# Side-chain swaps in a minibinder against a Hymenobacter STAS/SEC14 domain-containing protein

The target is a STAS/SEC14 domain-containing protein from Hymenobacter.

Target sequence: MILTLPAIRAQFLASPSLLRFQWNTTCTNPQAFRQGMDSVAQLIEQKNIRQALVDMNDLPSMGLDDQAWVATTWLPRVAKGAVQRVALVLPMHNMYNQLVVESLVRTERAFMNYDIQFFSNTAEAADWLLGDEPPMLAALHSEWPYSNTVSSALAS

Starting binder sequence: SEEEALKKLEEWSPELKAIYEKMKEVDPLRAKYALNLIANAKNPEEAKKLAKKAMEYLEEAEKEAQQ

Modelled complex:
Amino acid sequence: MILTLPAIRAQFLASPSLLRFQWNTTCTNPQAFRQGMDSVAQLIEQKNIRQALVDMNDLPSMGLDDQAWVATTWLPRVAKGAVQRVALVLPMHNMYNQLVVESLVRTERAFMNYDIQFFSNTAEAADWLLGDEPPMLAALHSEWPYSNTVSSALAS
Amino acid sequence: SEEEALKKLEEWSPELKAIYEKMKEVDPLRAKYALNLIANAKNPEEAKKLAKKAMEYLEEAEKEAQQ
Repeated sequence: MILTLPAIRAQFLASPSLLRFQWNTTCTNPQAFRQGMDSVAQLIEQKNIRQALVDMNDLPSMGLDDQAWVATTWLPRVAKGAVQRVALVLPMHNMYNQLVVESLVRTERAFMNYDIQFFSNTAEAADWLLGDEPPMLAALHSEWPYSNTVSSALAS
Repeated sequence: SEEEALKKLEEWSPELKAIYEKMKEVDPLRAKYALNLIANAKNPEEAKKLAKKAMEYLEEAEKEAQQ
């Protein structure tokens, strides 16, 4: 199921309880970053998400206040949930965001019981999460682009 | 590690270590997340800004949890 959240496009699969999300390139609202992150945390809690695919390519550059908030409020909140595996697609064109994400992940790996892996693209990340479930992997890939097809035609 | 991050804070400023010890008294888990972020700051001035902001968020979260 595709979900439109503040600044974030998300996809939920009920079995095996997977949440995929990616930031929108068109977000210019500064408050939308935290509103979107709060919406993701709420989904993780309400749907008992066990697996996450996070595409960070369009992650906004975080100022120091946002970095402090993510580290102290958002990460501890989601760490209390049911998440077991997290696939992070690194922002290949934003070295600053790569460094920030890697520093935050070092803390999680030291103190959390779940597995975090880095990937260069969503296909490899999806294979790691769903490689043993080909029908669900196919559903993940086939559902994601269709809700954008109408919007892309109108934007051209 | 936590030990390496604490050594860096002490080398930068006694204030940073003092703020971290205060954070641990409020919420040990959130303090550890903040420590790694502060230790990876660009310079001592950014580290101090991060530490103060992180402490504010820890205090807000504690107040909300007690309501």

All structures and effects on binding come from computational prediction, and none has been measured.

## R30→L/Y57→L

The R30→L/Y57→L mutant is predicted to engage the target far less strongly than the parent, here the starting binder. In the parent, R30 hydrogen-bonds to the backbone of target T72 and lies against P76. Binder Y57 hydrogen-bonds to target R34 and D65 and rests on D65, A68 and W69. Leucine can make none of these hydrogen bonds, and the mutant cannot be placed reliably. Either swap could be responsible.

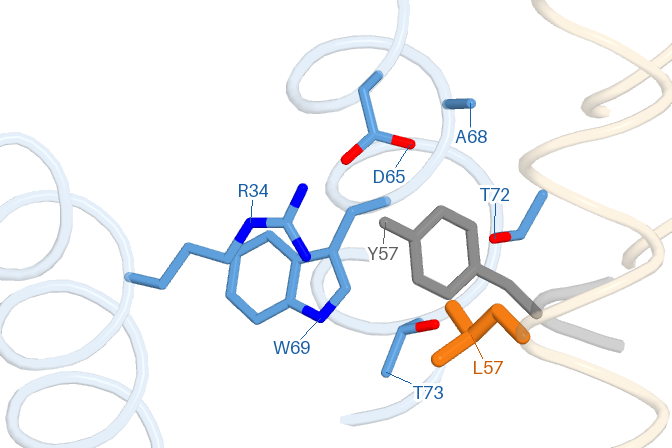
Y57→L laid onto the parent's pose, with the old side chain in gray, the new one in orange and target residues, including R34, D65, A68 and W69, in blue. Only one of the repeated predictions is pictured each time, with dashes for its possible hydrogen bonds; the text counts only contacts that most of the models share.

## N40→D

The N40→D mutant gains predicted affinity and becomes the parent. Binder N40 only rests against target S103. Aspartate keeps that contact, hydrogen-bonds to the serine and forms a salt bridge with target R106. Nearby, binder L37 shifts from target A68 and A71 to L104, and binder N36 stops packing against target T107. The gain probably comes from placing a negative charge beside the arginine with almost no change in size.

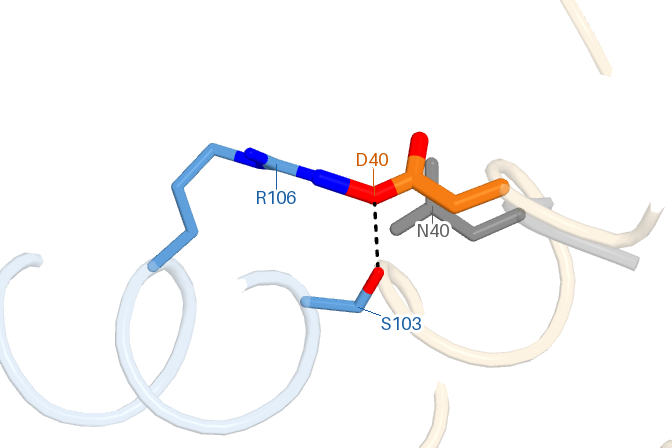
N40→D with target S103 and R106.

## L37→F

The L37→F mutant is predicted to bind the target far worse, and the parent stands. Binder L37 touches target Q67 and L104, and the larger phenylalanine also reaches A71 and S103. Its neighbors rearrange: binder N36 trades its hydrogen bond to target T107 for packing against T107 and F111, and binder Y33 moves from target M112 to F111. The ring may unsettle its surroundings, although the contacts do not explain so large a loss.

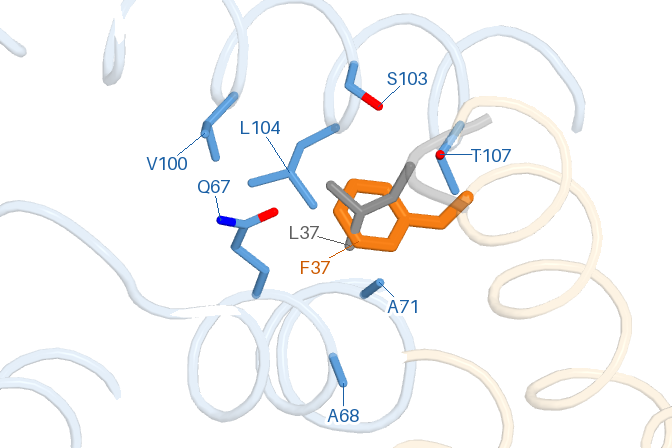
L37→F among target residues including Q67, A71, S103 and L104.

## K32→E/Y33→I

Relative to the parent, K32→E/Y33→I makes the predicted interaction much weaker. Binder E32 keeps the lysine's contact with target F111 and adds packing and a backbone hydrogen bond to T107. Binder I33 retains target P76 and T107 and picks up A71, but loses the tyrosine's reach to L75 and M112. Removing the ring from this largely nonpolar patch is a plausible cause, though the charge reversal at 32 may also contribute.

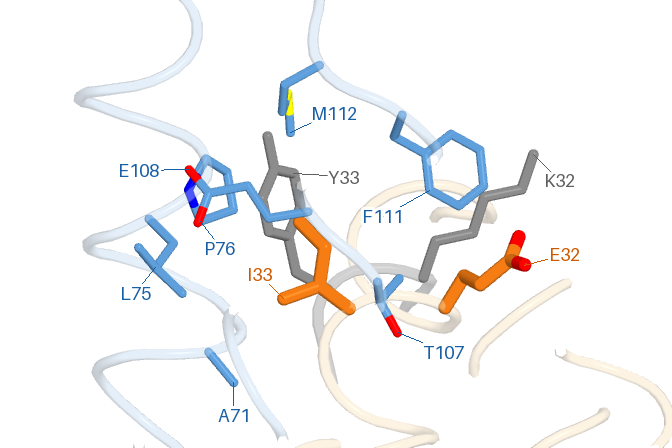
K32→E/Y33→I with target residues including L75, P76, T107, F111 and M112.

## K53→Y

Modelled binding after K53→Y is far worse than that of the parent. Binder K53 lies against target D65 and forms a salt bridge with it, which neutral tyrosine cannot do. No dependable pose emerges, so the ring's contacts are unknown. This parent may rely on the charge pair to hold helix 4 in place.

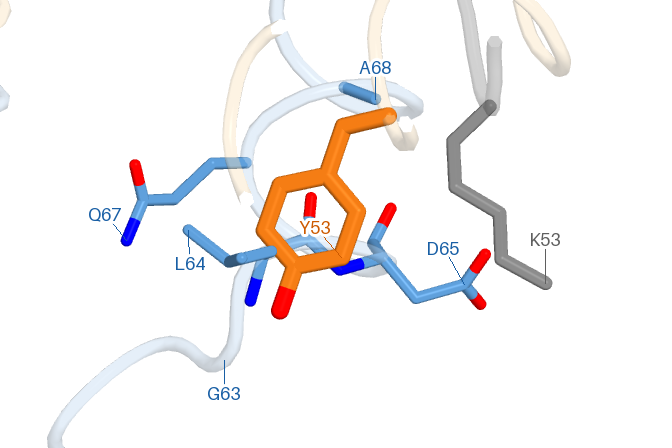
K53→Y laid onto the parent's pose, near target L64, D65 and A68.

## L58→H

With L58→H, predicted binding suffers greatly. Binder L58 rests on target T72, whereas the more polar histidine finds no lasting contact. Elsewhere, binder Y33 gains a hydrogen bond to target E108 but leaves M112, and binder L37 and K42 lose target L104 and Y96, respectively. These scattered changes suggest that the swap alters how the whole binder sits.

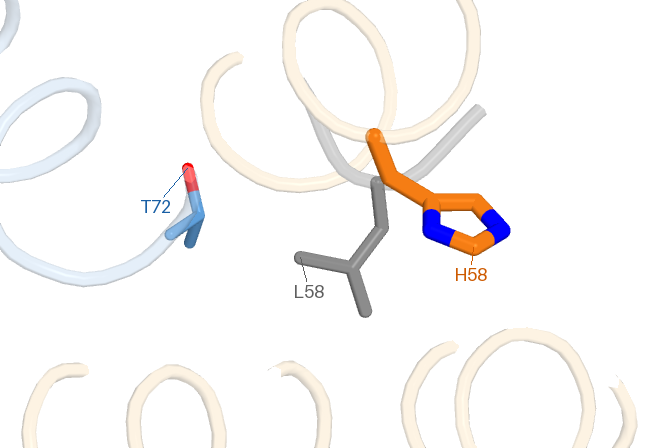
L58→H with target T72.

## L50→R/Y57→R

The L50→R/Y57→R mutant is expected to engage the target far less strongly than the parent, and its position on the target is uncertain. Binder L50 had made a hydrophobic contact with target L64, a poor partner for a charged group. At binder position 57, arginine replaces a hydrogen-bond partner of target R34 with a like charge. Both swaps look unfavorable, and their effects cannot be separated.

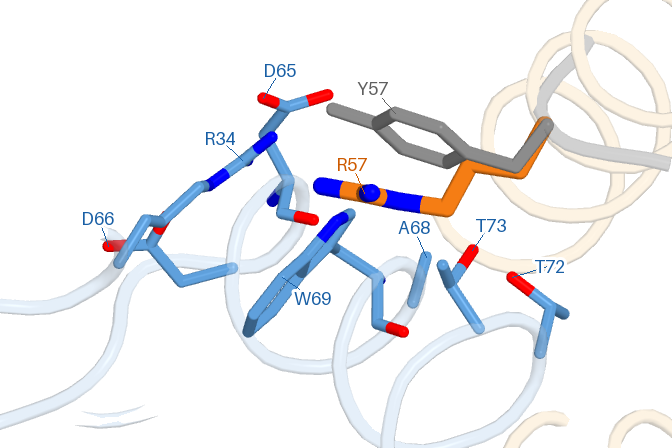
Y57→R laid onto the parent's pose, near target R34, D65, A68 and W69.

## D40→A/Y57→D

The D40→A/Y57→D mutant loses a great deal of predicted affinity and has no reliable pose. Alanine at binder position 40 cannot maintain the bonds to target S103 and R106. Aspartate at 57 lacks the ring that covered target A68 and W69, and could bring a negative charge close to D65. Contacts on both helices are removed together, so neither swap can be singled out.

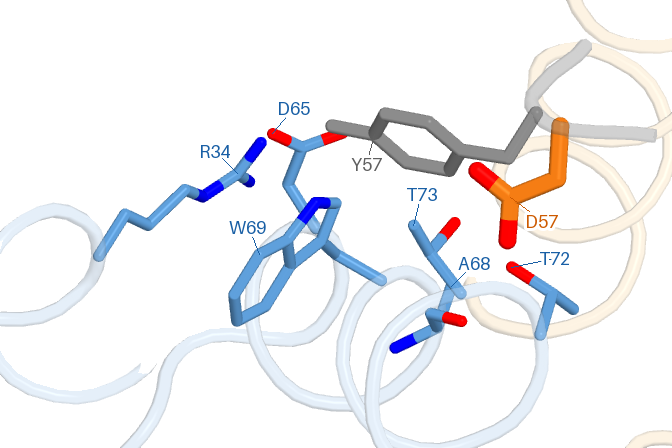
Y57→D laid onto the parent's pose, near target R34, D65, A68 and W69.

## K32→I/K53→Q

The K32→I/K53→Q mutant is predicted to bind the target far worse, again without a trustworthy pose. The shorter, branched isoleucine may fit target F111 less well than binder K32 does, and glutamine cannot reproduce the salt bridge from binder K53 to target D65. The result is consistent with this parent needing K53, but does not isolate it.

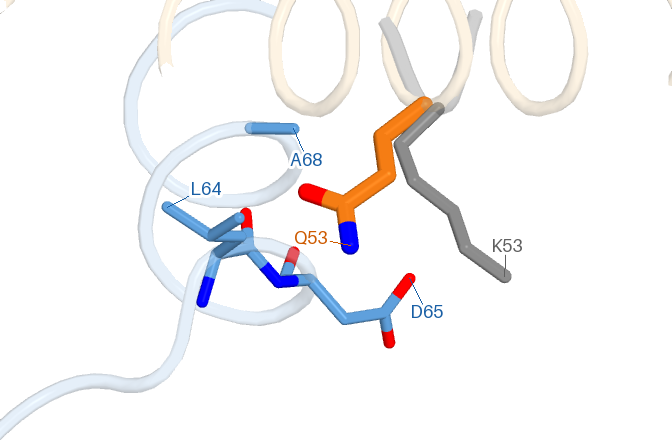
K53→Q laid onto the parent's pose, near target L64, D65 and A68.

## Y57→E

Relative to the parent, Y57→E greatly weakens the modelled interaction. The binder adopts a different pose, in which E57 touches target G63 and L64 and hydrogen-bonds to the L64 backbone. The tyrosine's contacts with target R34, D65, A68 and W69 all disappear. This lone swap suggests that Y57 anchors the pose, and that a possible charge pair with R34 is no substitute for the ring and its hydroxyl.

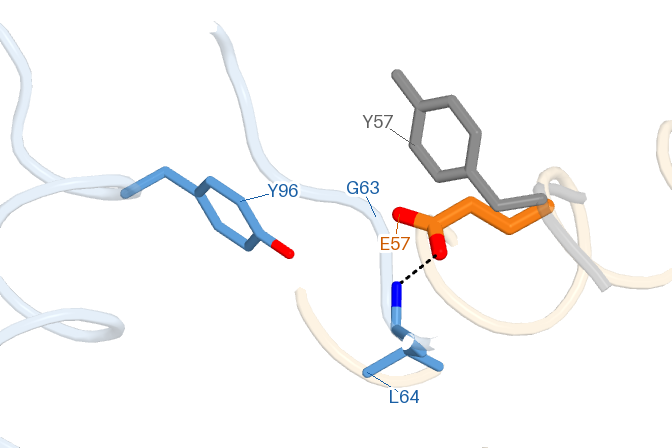
Y57→E with the old binder laid onto the new pose, near target G63, L64 and Y96.

## N36→F/L37→F

Predicted binding after N36→F/L37→F is better than that of the parent, and both swaps are carried forward. Binder F36 gives up the asparagine's hydrogen bond to target T107 and lies across T107, A110 and F111. Binder F37 keeps target Q67 and L104 and adds A71, S103 and T107. Binder Y33 leaves target T107 and M112 for F111 and a hydrogen bond to E108.

L37→F alone was strongly unfavorable in the same parent, so F36 changes the outcome, perhaps by completing a continuous nonpolar surface. Whether F36 would help without F37 is untested.

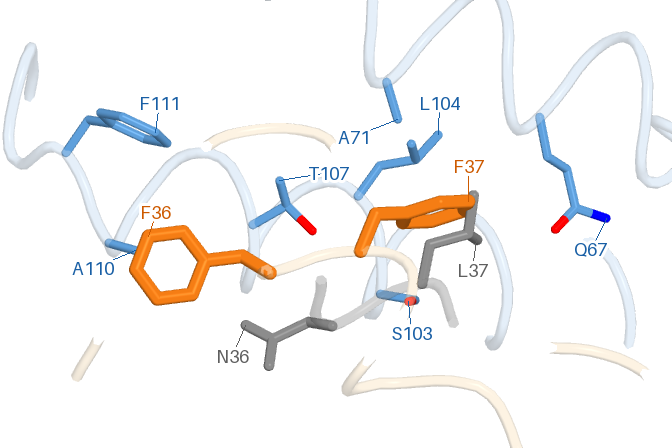
N36→F/L37→F with target Q67, A71, S103, L104, T107, A110 and F111.

## K32→L

With K32→L, predicted binding suffers, and the parent is retained. Lysine and leucine at this binder position both touch target F111, and no other contact changes, so the contacts do not explain the loss. Lysine's long chain and charged tip may better suit the edge of the aromatic patch.

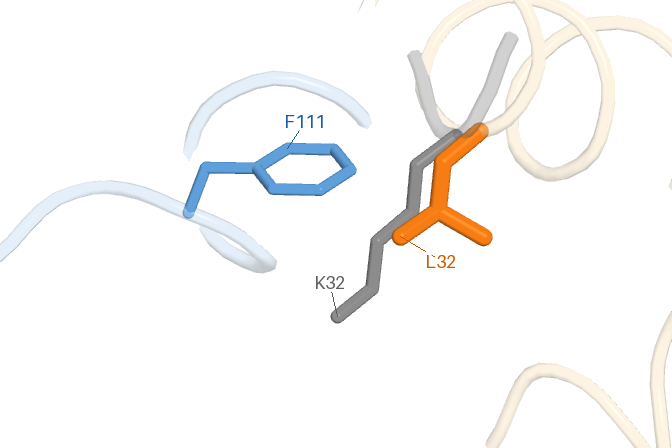
K32→L with target F111.

## F37→H/Y57→I

The F37→H/Y57→I mutant is predicted to engage the target much less strongly than the parent. Binder H37 hydrogen-bonds to target Q67 and S103 and still touches A71 and L104, but loses T107. Binder I57 keeps target A68 and W69 while losing R34 and D65, and binder Y33 loses its bond to target E108. The new hydrogen bonds apparently do not compensate, though the cost cannot be assigned to one swap.

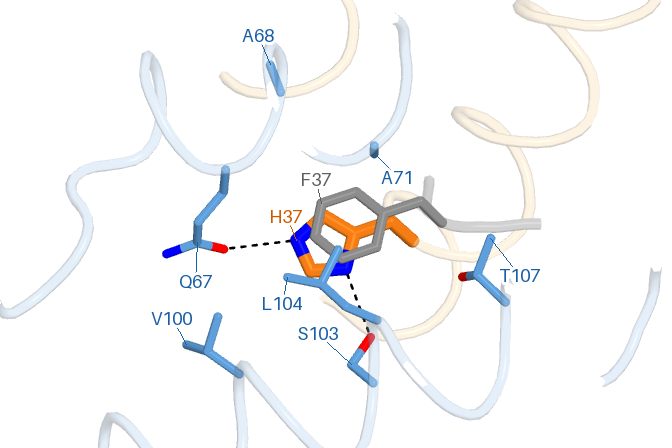
F37→H among target residues including Q67, A71, S103, L104 and T107.

## K53→Y

The K53→Y mutant, now made with F36 and F37 present, gains predicted affinity and becomes the parent. Binder Y53 forfeits the salt bridge to target D65 but stays against that residue and extends to L64. The same swap was strongly unfavorable before the phenylalanines were added. They may secure the pose well enough that the charge pair becomes dispensable and broader packing pays off.

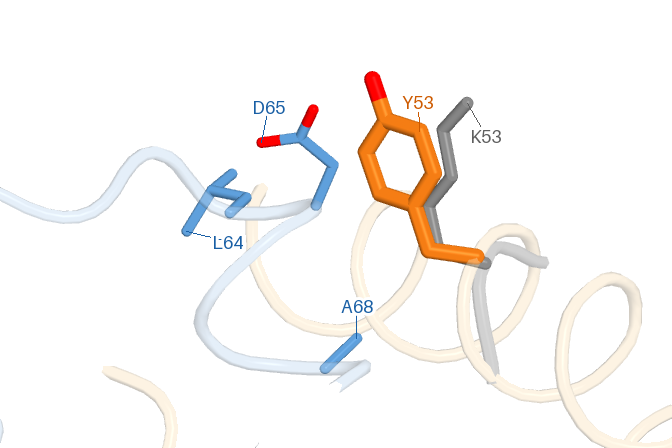
K53→Y with target L64, D65 and A68.

## R30→L

The R30→L mutant is predicted to bind the target far worse. In the parent, binder R30 rests against target P76. The mutant settles in a different pose, with L30 against target M1, L3, F12 and K47. Arginine may help to specify the original site, while an exposed leucine may favor a competing hydrophobic patch.

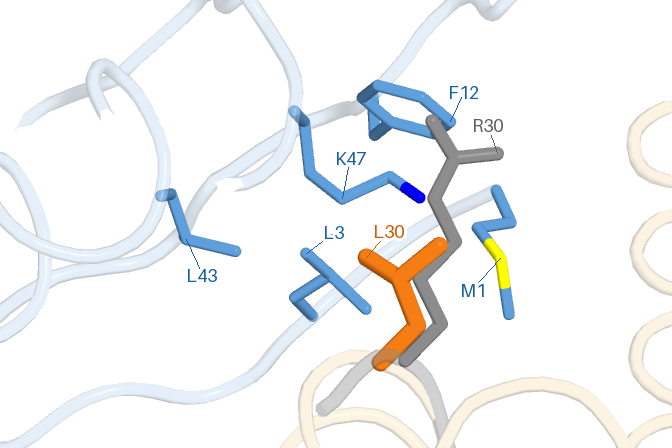
R30→L with the old binder laid onto the new pose, near target M1, L3, F12, L43 and K47.

## Y33→H

Relative to the parent, Y33→H makes the computed interaction far weaker. Binder Y33 lies against target L75, P76 and F111 and hydrogen-bonds to E108 and N113. The smaller histidine keeps P76, F111 and E108 but loses L75 and N113. As with the earlier isoleucine, contact with L75 disappears, suggesting that the site needs tyrosine's full length.

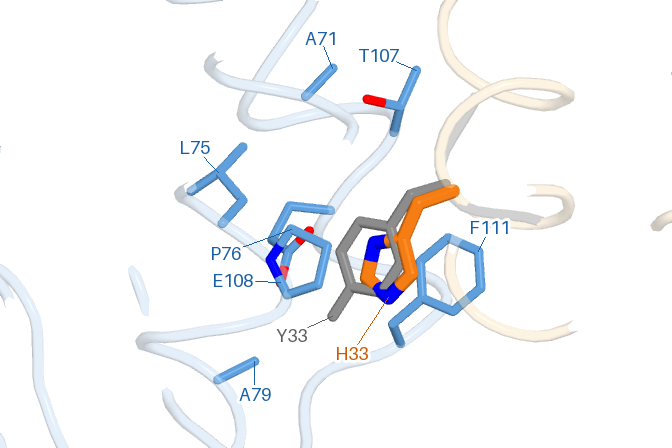
Y33→H among target residues including L75, P76, E108 and F111.

## L50→A

Expected binding after L50→A is worse than that of the parent, which is retained. Binder L50 touches target L64 and A68, while alanine reaches only L64. Binder F37 shifts from target S103 toward L64 and A68, and binder Y33 loses its hydrogen bonds to target E108 and N113. The leucine's bulk probably helps hold helix 3 in position as well as covering the target.

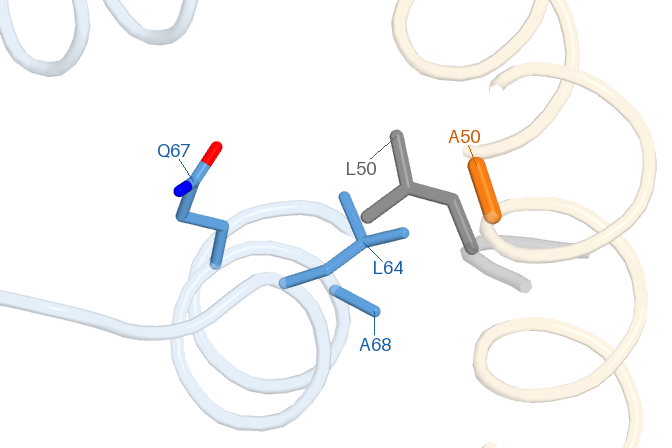
L50→A with target L64, Q67 and A68.

## The best design

The best design carries N36→F/L37→F/N40→D/K53→Y. It is predicted to bind far better than the starting binder, and its interface is modelled with confidence.

Final binder sequence: SEEEALKKLEEWSPELKAIYEKMKEVDPLRAKYALFFIADAKNPEEAKKLAKYAMEYLEEAEKEAQQ

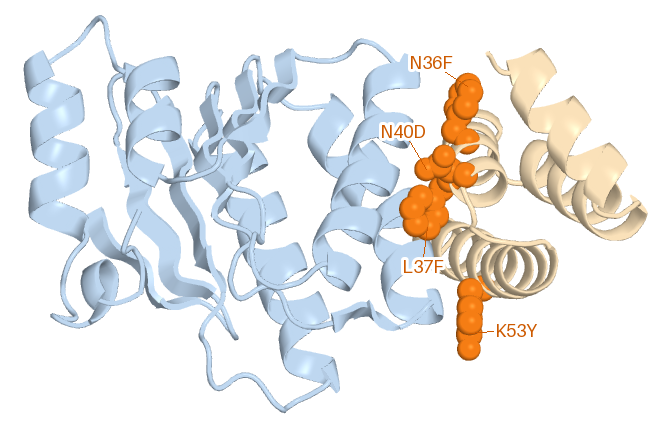
The final complex, with the target in pale blue, the binder in pale orange and the side chains that differ from the start as orange spheres.

## What the target wants from a binder

On binder helix 3, the predictions favor aromatic packing flanked by charged residues. Y33 spans target L75, P76 and F111 and bonds to E108 and N113. F36 and F37 together cover the surface from target Q67 and A71 to L104, T107 and F111. Position 40 favors aspartate, facing target S103 and R106. R30 beside target P76 and K32 beside target F111 both fare better than leucine.

On binder helix 4, the predictions favor tyrosine at 57, which rests on target A68 and W69 and bonds to R34. Every mutant lacking it fares far worse, although only glutamate was tested alone. Binder L50 and Y53 supply bulk against target L64, with E46 and K49 alongside.

The predictions argue against smaller side chains at binder positions 33, 50 and 57, histidine at 58, and an exposed leucine at 30. They also make the order of swaps matter: F37 is favored only alongside F36, and Y53 only once both are in place.